A tyrosine stands out from a helix of the target, with a leucine and an alanine one turn away, an acidic loop to one side and a stretch rich in proline and valine to the other. This site belongs to cathelicidin-related peptide Oh-Cath-like isoform X1, from Elasmobranchii, and the binder facing it is a helical, 64-residue minibinder. All structures and binding effects here are computed, and none is an experimental observation.

Target sequence: MRSWLTALVCIGAVAVGKGSPVQRTPTSTDALLAAIYKYNAGSGQLNLFKLMATYCIAIKQMPQGKEYEIGFSLKQTVCTKGMEDVMQDCEYMDNGTILICNSVITIRFNVPVPTKITVNCSPQD

Starting binder: VSELESLYTAESAIFGIRFSTTMILSFARKKNRGEELSEEEREMFENHLEALPLVIRVVERAAQ

Co-folded model of the target and the binder:
Amino acid sequence: MRSWLTALVCIGAVAVGKGSPVQRTPTSTDALLAAIYKYNAGSGQLNLFKLMATYCIAIKQMPQGKEYEIGFSLKQTVCTKGMEDVMQDCEYMDNGTILICNSVITIRFNVPVPTKITVNCSPQD
Amino acid sequence: VSELESLYTAESAIFGIRFSTTMILSFARKKNRGEELSEEEREMFENHLEALPLVIRVVERAAQ
């Protein structure tokens, strides 16, 4: 999906929020890995998809916490479902499927895990 | 309203248990192979180790 919203997310990679009191602030890396985990967990596909590229990261500070919006691509690996804990060691599949993805990750204060993750991916080309 | 908010927190806590467990196992396997974690990986590992018991308590409270 090529949308104007995706381009705006990329432009907004600089944080727009202010310093907020947070006990443990998940990094953009943590947020991205959570989104990828969710995609693989909900996918009907046999093979796991691993991060290929990150295009942009936007951070919105909110009264209740913060929101990451991340544009990224995934590529199909040779590893299958059940191998999530070794996924970082998985090789990309030759000519594997490439997905273009956007995710919104919501983090609330005093909740040590994301409270909402939406992930939308579609094949490249 | 507060019951619905607790249920949503419990649902996110269940996801968090799965995700944090996966991350902990991934880093633990790396350490068990004798590989060094980068500074960012070490911080993530420690954060997930600290977060997991808190997330479990959220699920326990929501189930009462």

At the start, the binder's second helix lays Phe15, Arg18, Phe19 and Thr22 around that tyrosine, Tyr37, and continues past the target's Asp85. Its third helix crosses the target's Thr29, Asp30 and Pro112. Each round makes substitutions in the parent, meaning the best binder so far, and is judged against it.

## Round 1: Two phenylalanines

Under F15E/F19I, predicted affinity for the target falls sharply. In the parent, the two rings together cover the target's Leu33, Ala34, Tyr37, Lys38 and Ile117. The variant cannot be placed reliably, so its contacts are unknown. A carboxylate and a smaller branched chain presumably cover this surface poorly, and the starting design remains the parent.

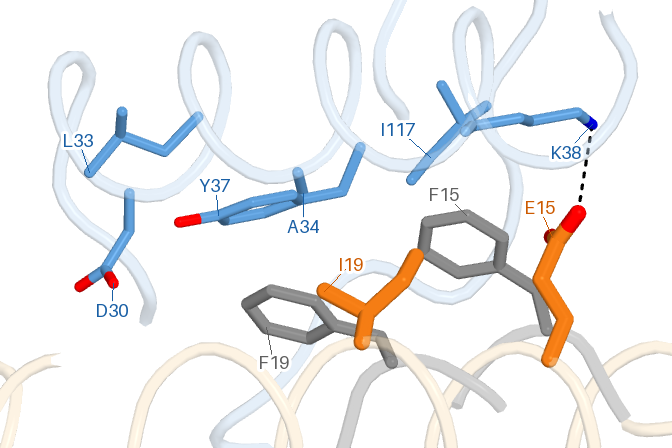
F15E/F19I near target Leu33, Ala34, Tyr37, Lys38 and Ile117, with old side chains gray, new ones orange and target residues blue. Only one of the repeated predictions is pictured each time, with dashes for its possible hydrogen bonds; the text follows the consensus of the predictions, so the two can differ.

## Round 2: Positions 16 and 22

The model output for G16M/T22V is improved binding, making this the new parent. Gly16 hardly reaches the target's Val113, whereas methionine rests against Val113, Pro114 and Ile117. Val22 keeps threonine's place by the target's Tyr37, Glu84 and Asp85, and binder Leu7 now meets target Arg108 and Thr115. Added nonpolar burial and a helix relieved of a glycine may both help, though neither substitution is tested alone.

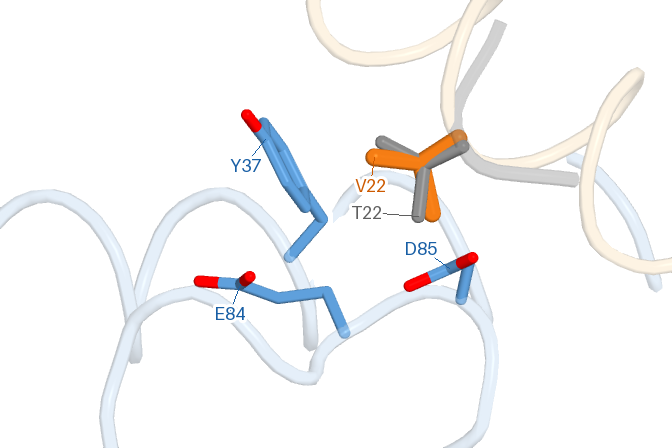
T22V beside target Tyr37, Glu84 and Asp85.

## Round 3: Two serines

The S12E/S26A variant is predicted to bind more strongly, and it becomes the parent. Glu12 grazes the target's Thr115, where serine has no lasting contact, and Ala26 sits on target Asp85 just as serine does. These contacts hardly explain the gain, but both new residues favor a helix more than serine, which may steady the binding face.

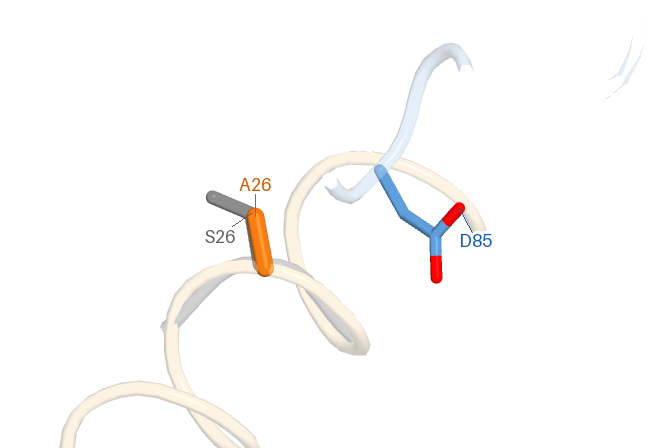
S26A beside target Asp85.

## Round 4: Positions 7 and 50

Carrying L7Q/E50N, the binder is predicted to bind far worse than the parent. Leu7 lies across the target's Arg108 and Thr115; glutamine hydrogen-bonds to the arginine but leaves the threonine. Asn50 gives up both glutamate's salt bridge to target Arg24 and its contact with Pro112. The new hydrogen bond apparently cannot repay these losses.

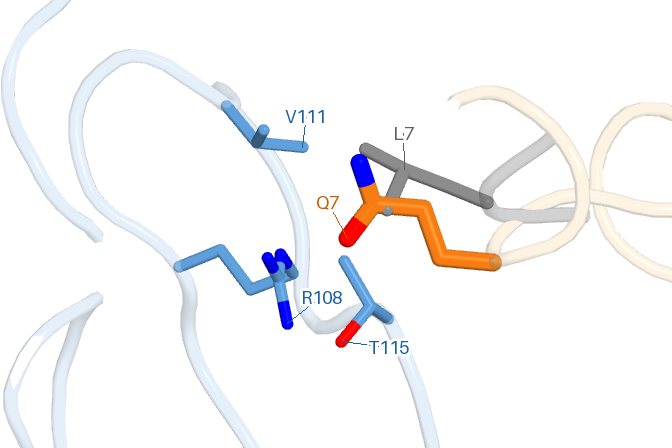
L7Q with target Arg108, Val111 and Thr115.

## Round 5: Two leucines

With M16L/A51L, computed affinity drops steeply. Leu16 still touches the target's Val113, and Leu51 keeps alanine's partners, target Pro112 and Val113, so the direct contacts offer little explanation. Binder Tyr8 does lose its hydrogen bond to the backbone of target Pro114, suggesting that the loop sits differently against the new side chains.

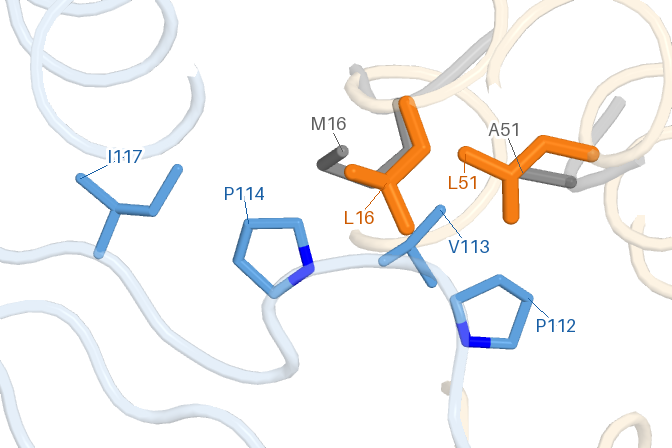
M16L/A51L with target Pro112, Val113, Pro114 and Ile117.

## Round 6: Positions 7 and 15

For L7F/F15P, the model reports severely impaired binding. Phe7 retains leucine's contacts with the target's Arg108 and Thr115. Pro15, however, only brushes target Tyr37, where phenylalanine spans Tyr37, Lys38 and Ile117. Proline is the likelier culprit, since it removes the ring and also lacks the amide hydrogen that a helix uses.

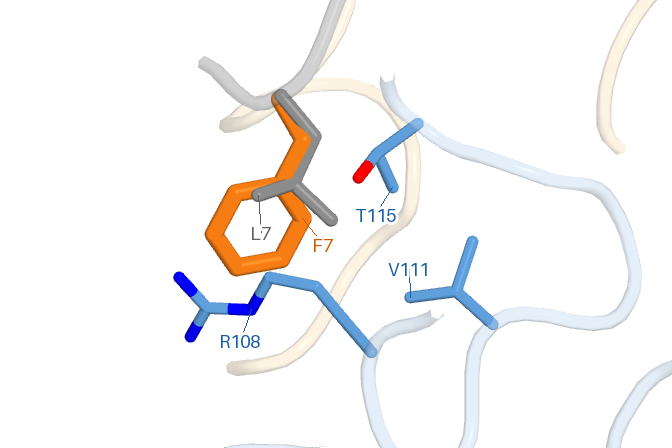
L7F with target Arg108, Val111 and Thr115.

## Round 7: Positions 44 and 47

The M44Y/N47Q variant is expected to bind much less strongly. Met44 rests on the target's Thr29 and Asp30, and tyrosine trades Thr29 for Arg24. Gln47 replaces asparagine's hydrogen bond to the target's Thr25 backbone with bonds to Arg24 and the Pro112 backbone. The binder shifts, its Met23 leaving target Leu33 and its Glu40 losing a hydrogen bond to target Thr29. The larger side chains seem to find partners at the expense of the original seating.

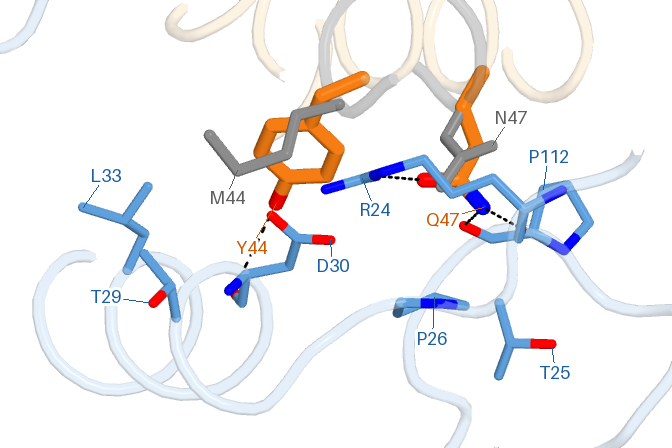
M44Y/N47Q among target Arg24, Thr25, Thr29, Asp30 and Pro112.

## Round 8: Positions 50 and 51

Carrying E50D/A51I, the binder is expected to bind about like the parent, which is retained. Asp50 keeps the salt bridge to target Arg24 but no longer reaches Pro112, while Ile51 contacts the target's Pro112 and Val113 as alanine does. Position 51 can therefore take some bulk. Binder Tyr8 loses its bond to target Pro114 here too, so that loss alone is unlikely to explain round 5.

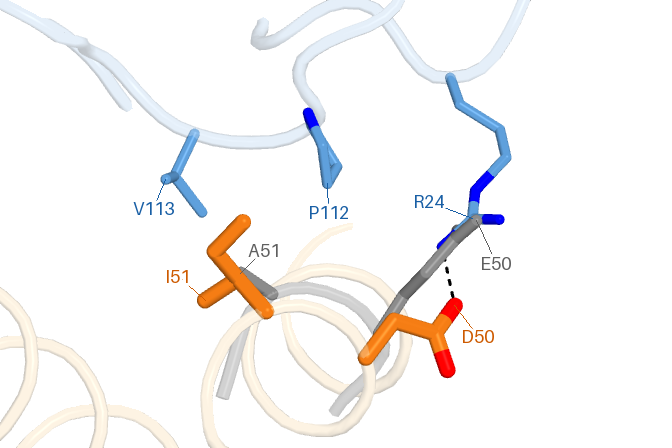
E50D/A51I with target Arg24, Pro112 and Val113.

## Round 9: Positions 44 and 48

Under M44R/H48S, modelled affinity goes down a long way. Arg44 forms a salt bridge with the target's Asp30 and touches Leu33, but abandons methionine's contact with Thr29. Ser48 loses the hydrogen bond that histidine makes to the same aspartate. A new charge pair appears to be a poor exchange for the fit of methionine and histidine together.

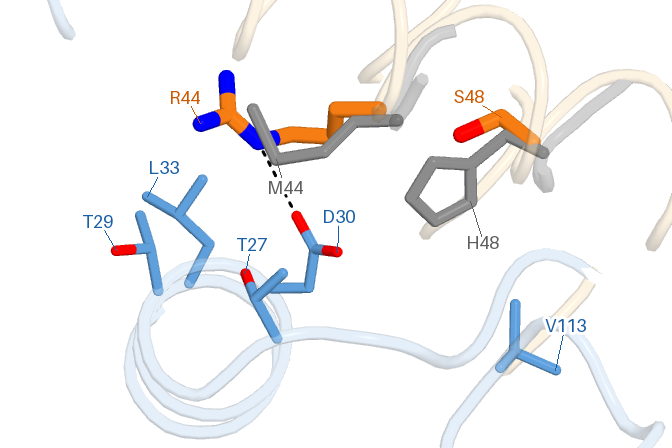
M44R/H48S near target Thr29, Asp30 and Leu33.

## Round 10: Positions 22 and 44

The prediction for V22E/M44L is greatly impaired binding. Glu22 still lies on the target's Tyr37 and gains a backbone hydrogen bond, but unlike valine it brings negative charge close to target Glu84 and Asp85. Repulsion is a plausible cause. Leu44 may add to the cost, keeping target Asp30 but losing Thr29.

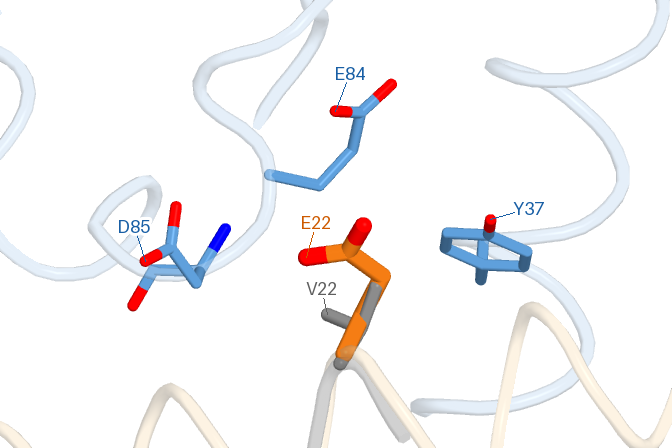
V22E beside target Tyr37, Glu84 and Asp85.

## Round 11: Positions 22 and 48

The V22Y/H48K variant is predicted to bind far less strongly. No trustworthy arrangement of the complex emerges, so we can only reason from the parent. Tyrosine may be too large for valine's niche between target Tyr37 and the acidic loop, and lysine may not reproduce histidine's hydrogen bond to target Asp30.

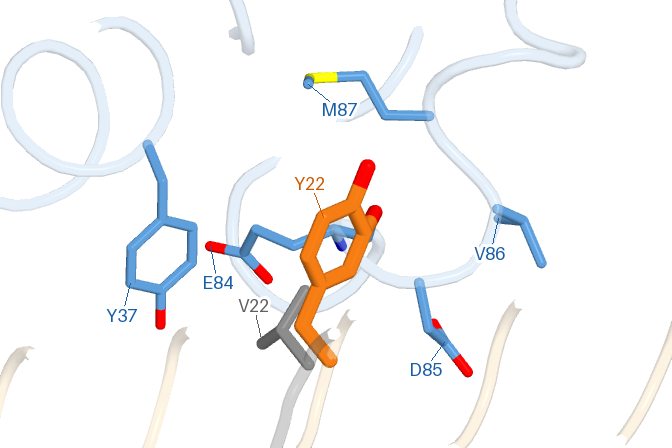
V22Y with target Tyr37 and Glu84 through Met87.

## Round 12: Two arginines

With R18K/R33K, the binder is predicted to bind much as the parent does, and the pair is not carried forward. Lys18 leans on the target's Tyr37 as arginine does. Lys33 gains a salt bridge to target Asp89, where the parent's arginine has no stable partner. Such peripheral charge pairs often add little, because water competes for them.

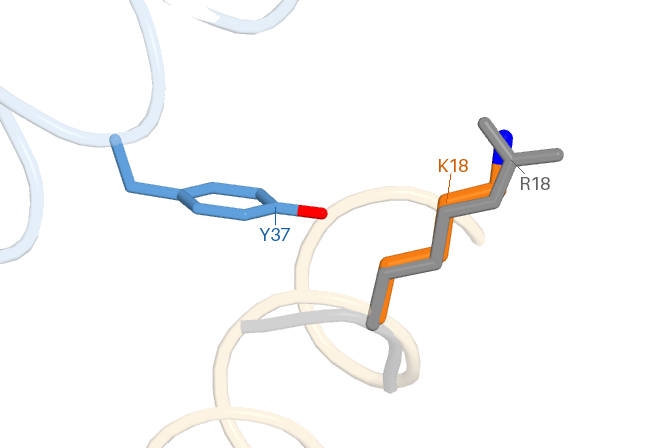
R18K beside target Tyr37.

## Round 13: Positions 4 and 15

Under L4I/F15Y, predicted affinity goes down. Ile4 keeps leucine's contact with target Val111. Tyr15 stays on the target's Tyr37 and Lys38 and hydrogen-bonds to the Lys38 backbone, but loses Ile117. Accommodating the hydroxyl may draw the ring away from that nonpolar partner.

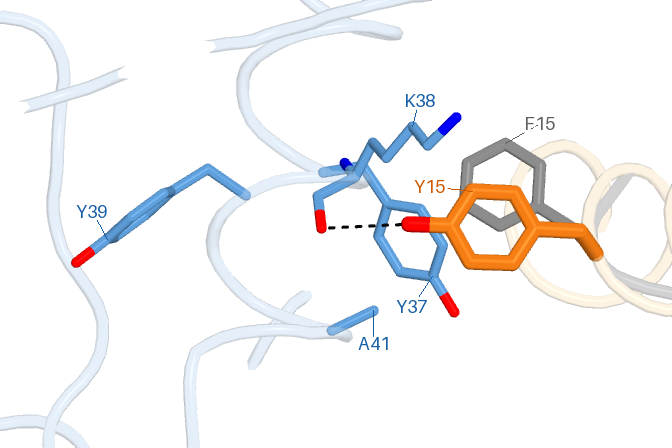
F15Y near target Tyr37, Lys38, Tyr39 and Ala41, with the old binder overlaid on the new pose.

## Round 14: Positions 44 and 51

Model output for M44Y/A51G shows impaired binding. This time Tyr44 hydrogen-bonds to the target's Thr29 and loses methionine's contact with Asp30. Gly51 scarcely reaches target Pro112 and Val113, on which alanine rests, and may also loosen the helix. As in round 7, binder Met23 comes off target Leu33, hinting that a ring at 44 disturbs nearby packing.

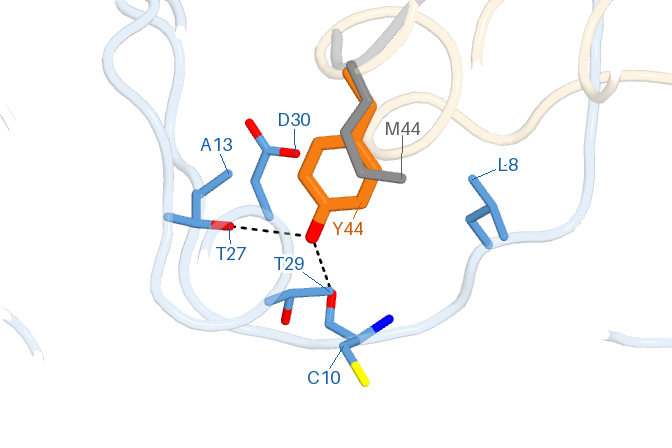
M44Y near target Thr27, Thr29 and Asp30, with the old binder overlaid on the new pose.

## Round 15: Positions 19 and 54

The F19V/L54M variant is expected to bind much more weakly. Val19 keeps the target's Ala34 and Tyr37 but exchanges Leu33 for Lys38, and binder Phe15 slips off target Tyr37. Met54 touches target Pro112 as leucine does. The rearrangement suggests that the ring at 19 helps hold the two helices in register.

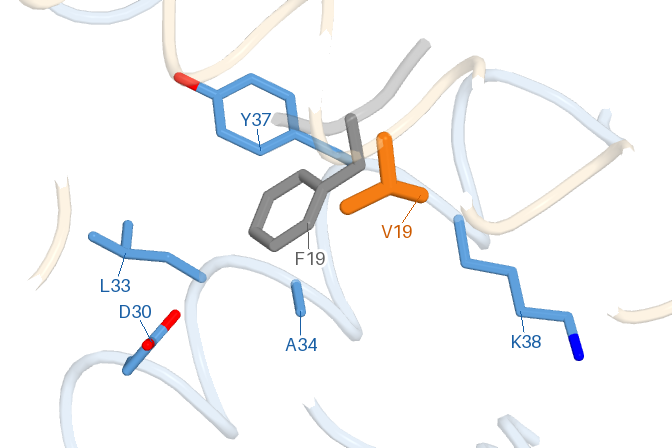
F19V among target Leu33, Ala34, Tyr37 and Lys38.

## Round 16: Positions 19 and 39

Carrying F19N/E39A, the binder is computed to bind far worse than the parent. Asn19 stays by the target's Ala34 and Tyr37 but loses Leu33, while Ala39 gives up only a glancing contact with target Lys18. Suspicion falls mainly on position 19, where a small polar amide replaces a broad nonpolar ring.

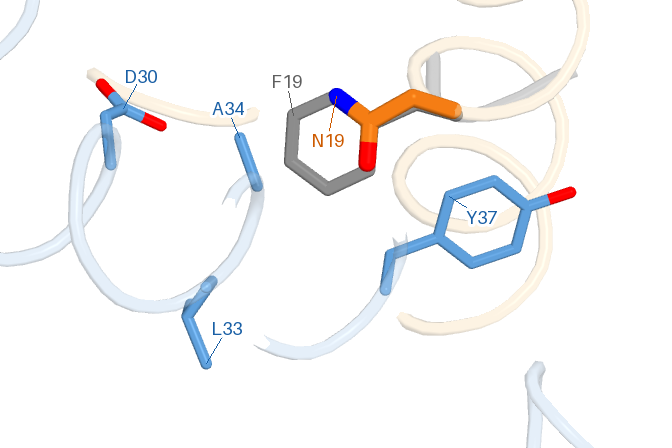
F19N among target Asp30, Leu33, Ala34 and Tyr37.

## Round 17: Positions 7 and 23

With L7Y/M23W, expected affinity falls heavily. Tyr7 adds target Val111 to leucine's partners, Arg108 and Thr115, and Trp23 adds target Gln88 to methionine's partner, Leu33. Binder Tyr8 loses its contacts with target Val111 and Val113, but that is tolerated in round 8. The contacts leave the drop unexplained, although crowding by the larger rings is possible.

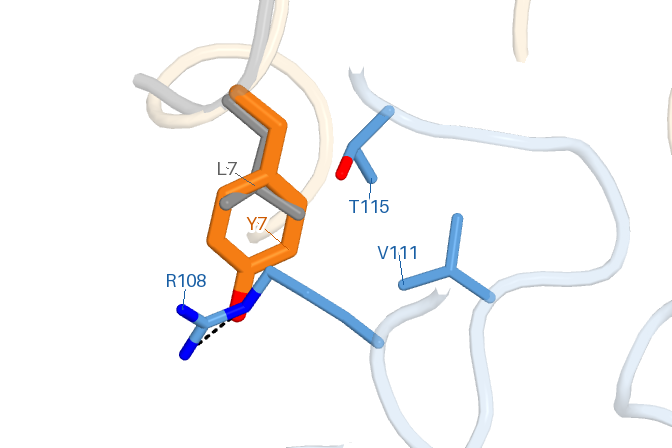
L7Y with target Arg108, Val111 and Thr115.

## Round 18: Two glutamates

For E3L/E43Q, the model gives improved binding, and this variant takes over as parent. Leu3 just skims the target's Arg108, where glutamate has no persistent contact, and Gln43 drops a faint contact with target Thr27. Binder His48 gains target Val113, while other contacts on that loop are lost. None of this clearly accounts for the gain, though shedding two negative charges may suit a site with several acidic residues.

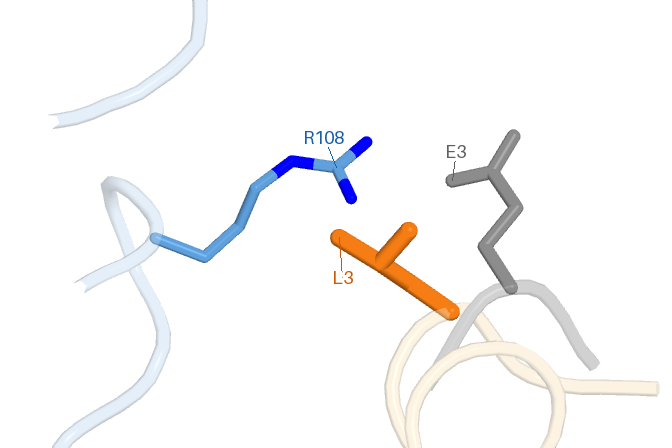
E3L beside target Arg108.

## Round 19: Positions 7 and 19

The L7A/F19H variant is predicted to bind far less strongly. Ala7 keeps only a trace of leucine's contact with the target's Arg108 and Thr115, and target Lys116 loses both its hydrogen bond to the binder backbone at 7 and its salt bridge with binder Glu12. His19 holds target Ala34 and Tyr37 but, like valine and asparagine, misses Leu33. Either substitution could account for much of the loss.

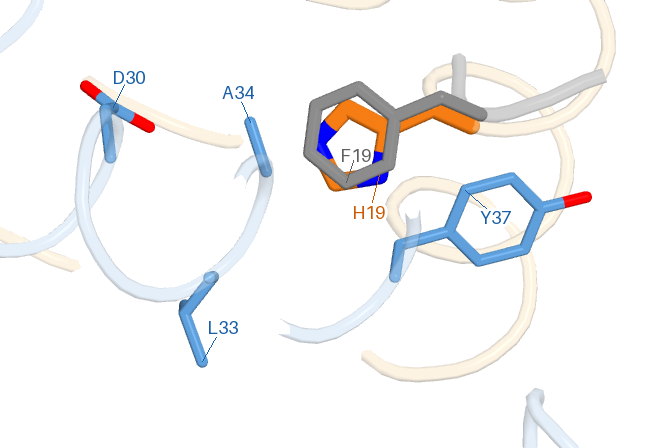
F19H among target Asp30, Leu33, Ala34 and Tyr37.

## The final design and what the target wants

The best design is that of round 18, which carries E3L/S12E/G16M/T22V/S26A/E43Q. It is predicted to bind far better than the start, with a confidently modelled interface.

Final binder: VSLLESLYTAEEAIFMIRFSTVMILAFARKKNRGEELSEEERQMFENHLEALPLVIRVVERAAQ

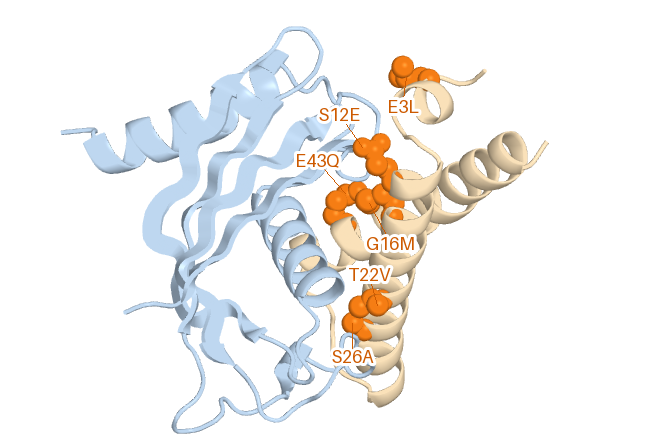
The final complex, with the target pale blue, the binder pale orange and side chains that differ from the start as orange spheres.

Because the substitutions come in pairs, preferences at single positions are inferences. The predictions most consistently favor phenylalanines at binder positions 15 and 19, both on target Tyr37, the first reaching Ile117 and the second Leu33. Beside them, they favor small, uncharged residues facing the acidic loop, as with binder Val22 and Ala26, and a methionine at 23 on target Leu33.

On one flank, the preferred binder has Leu7 across target Arg108 and Thr115, Glu12 paired with target Lys116, and Met16 on target Val113. Along the third helix, it has Met44 spanning target Thr29 and Asp30, His48 bonded to that aspartate, and an acidic residue at 50 for target Arg24. Lysines at 18 and 33 appear tolerated, as does isoleucine at 51 alongside aspartate at 50.

The predictions disfavor smaller or more polar replacements for either phenylalanine, proline within the second helix, an acid or a large ring at 22, and every tested departure from the binder's Leu7 and Met44. They generally favor keeping this nonpolar fit over trading it for another hydrogen bond or salt bridge.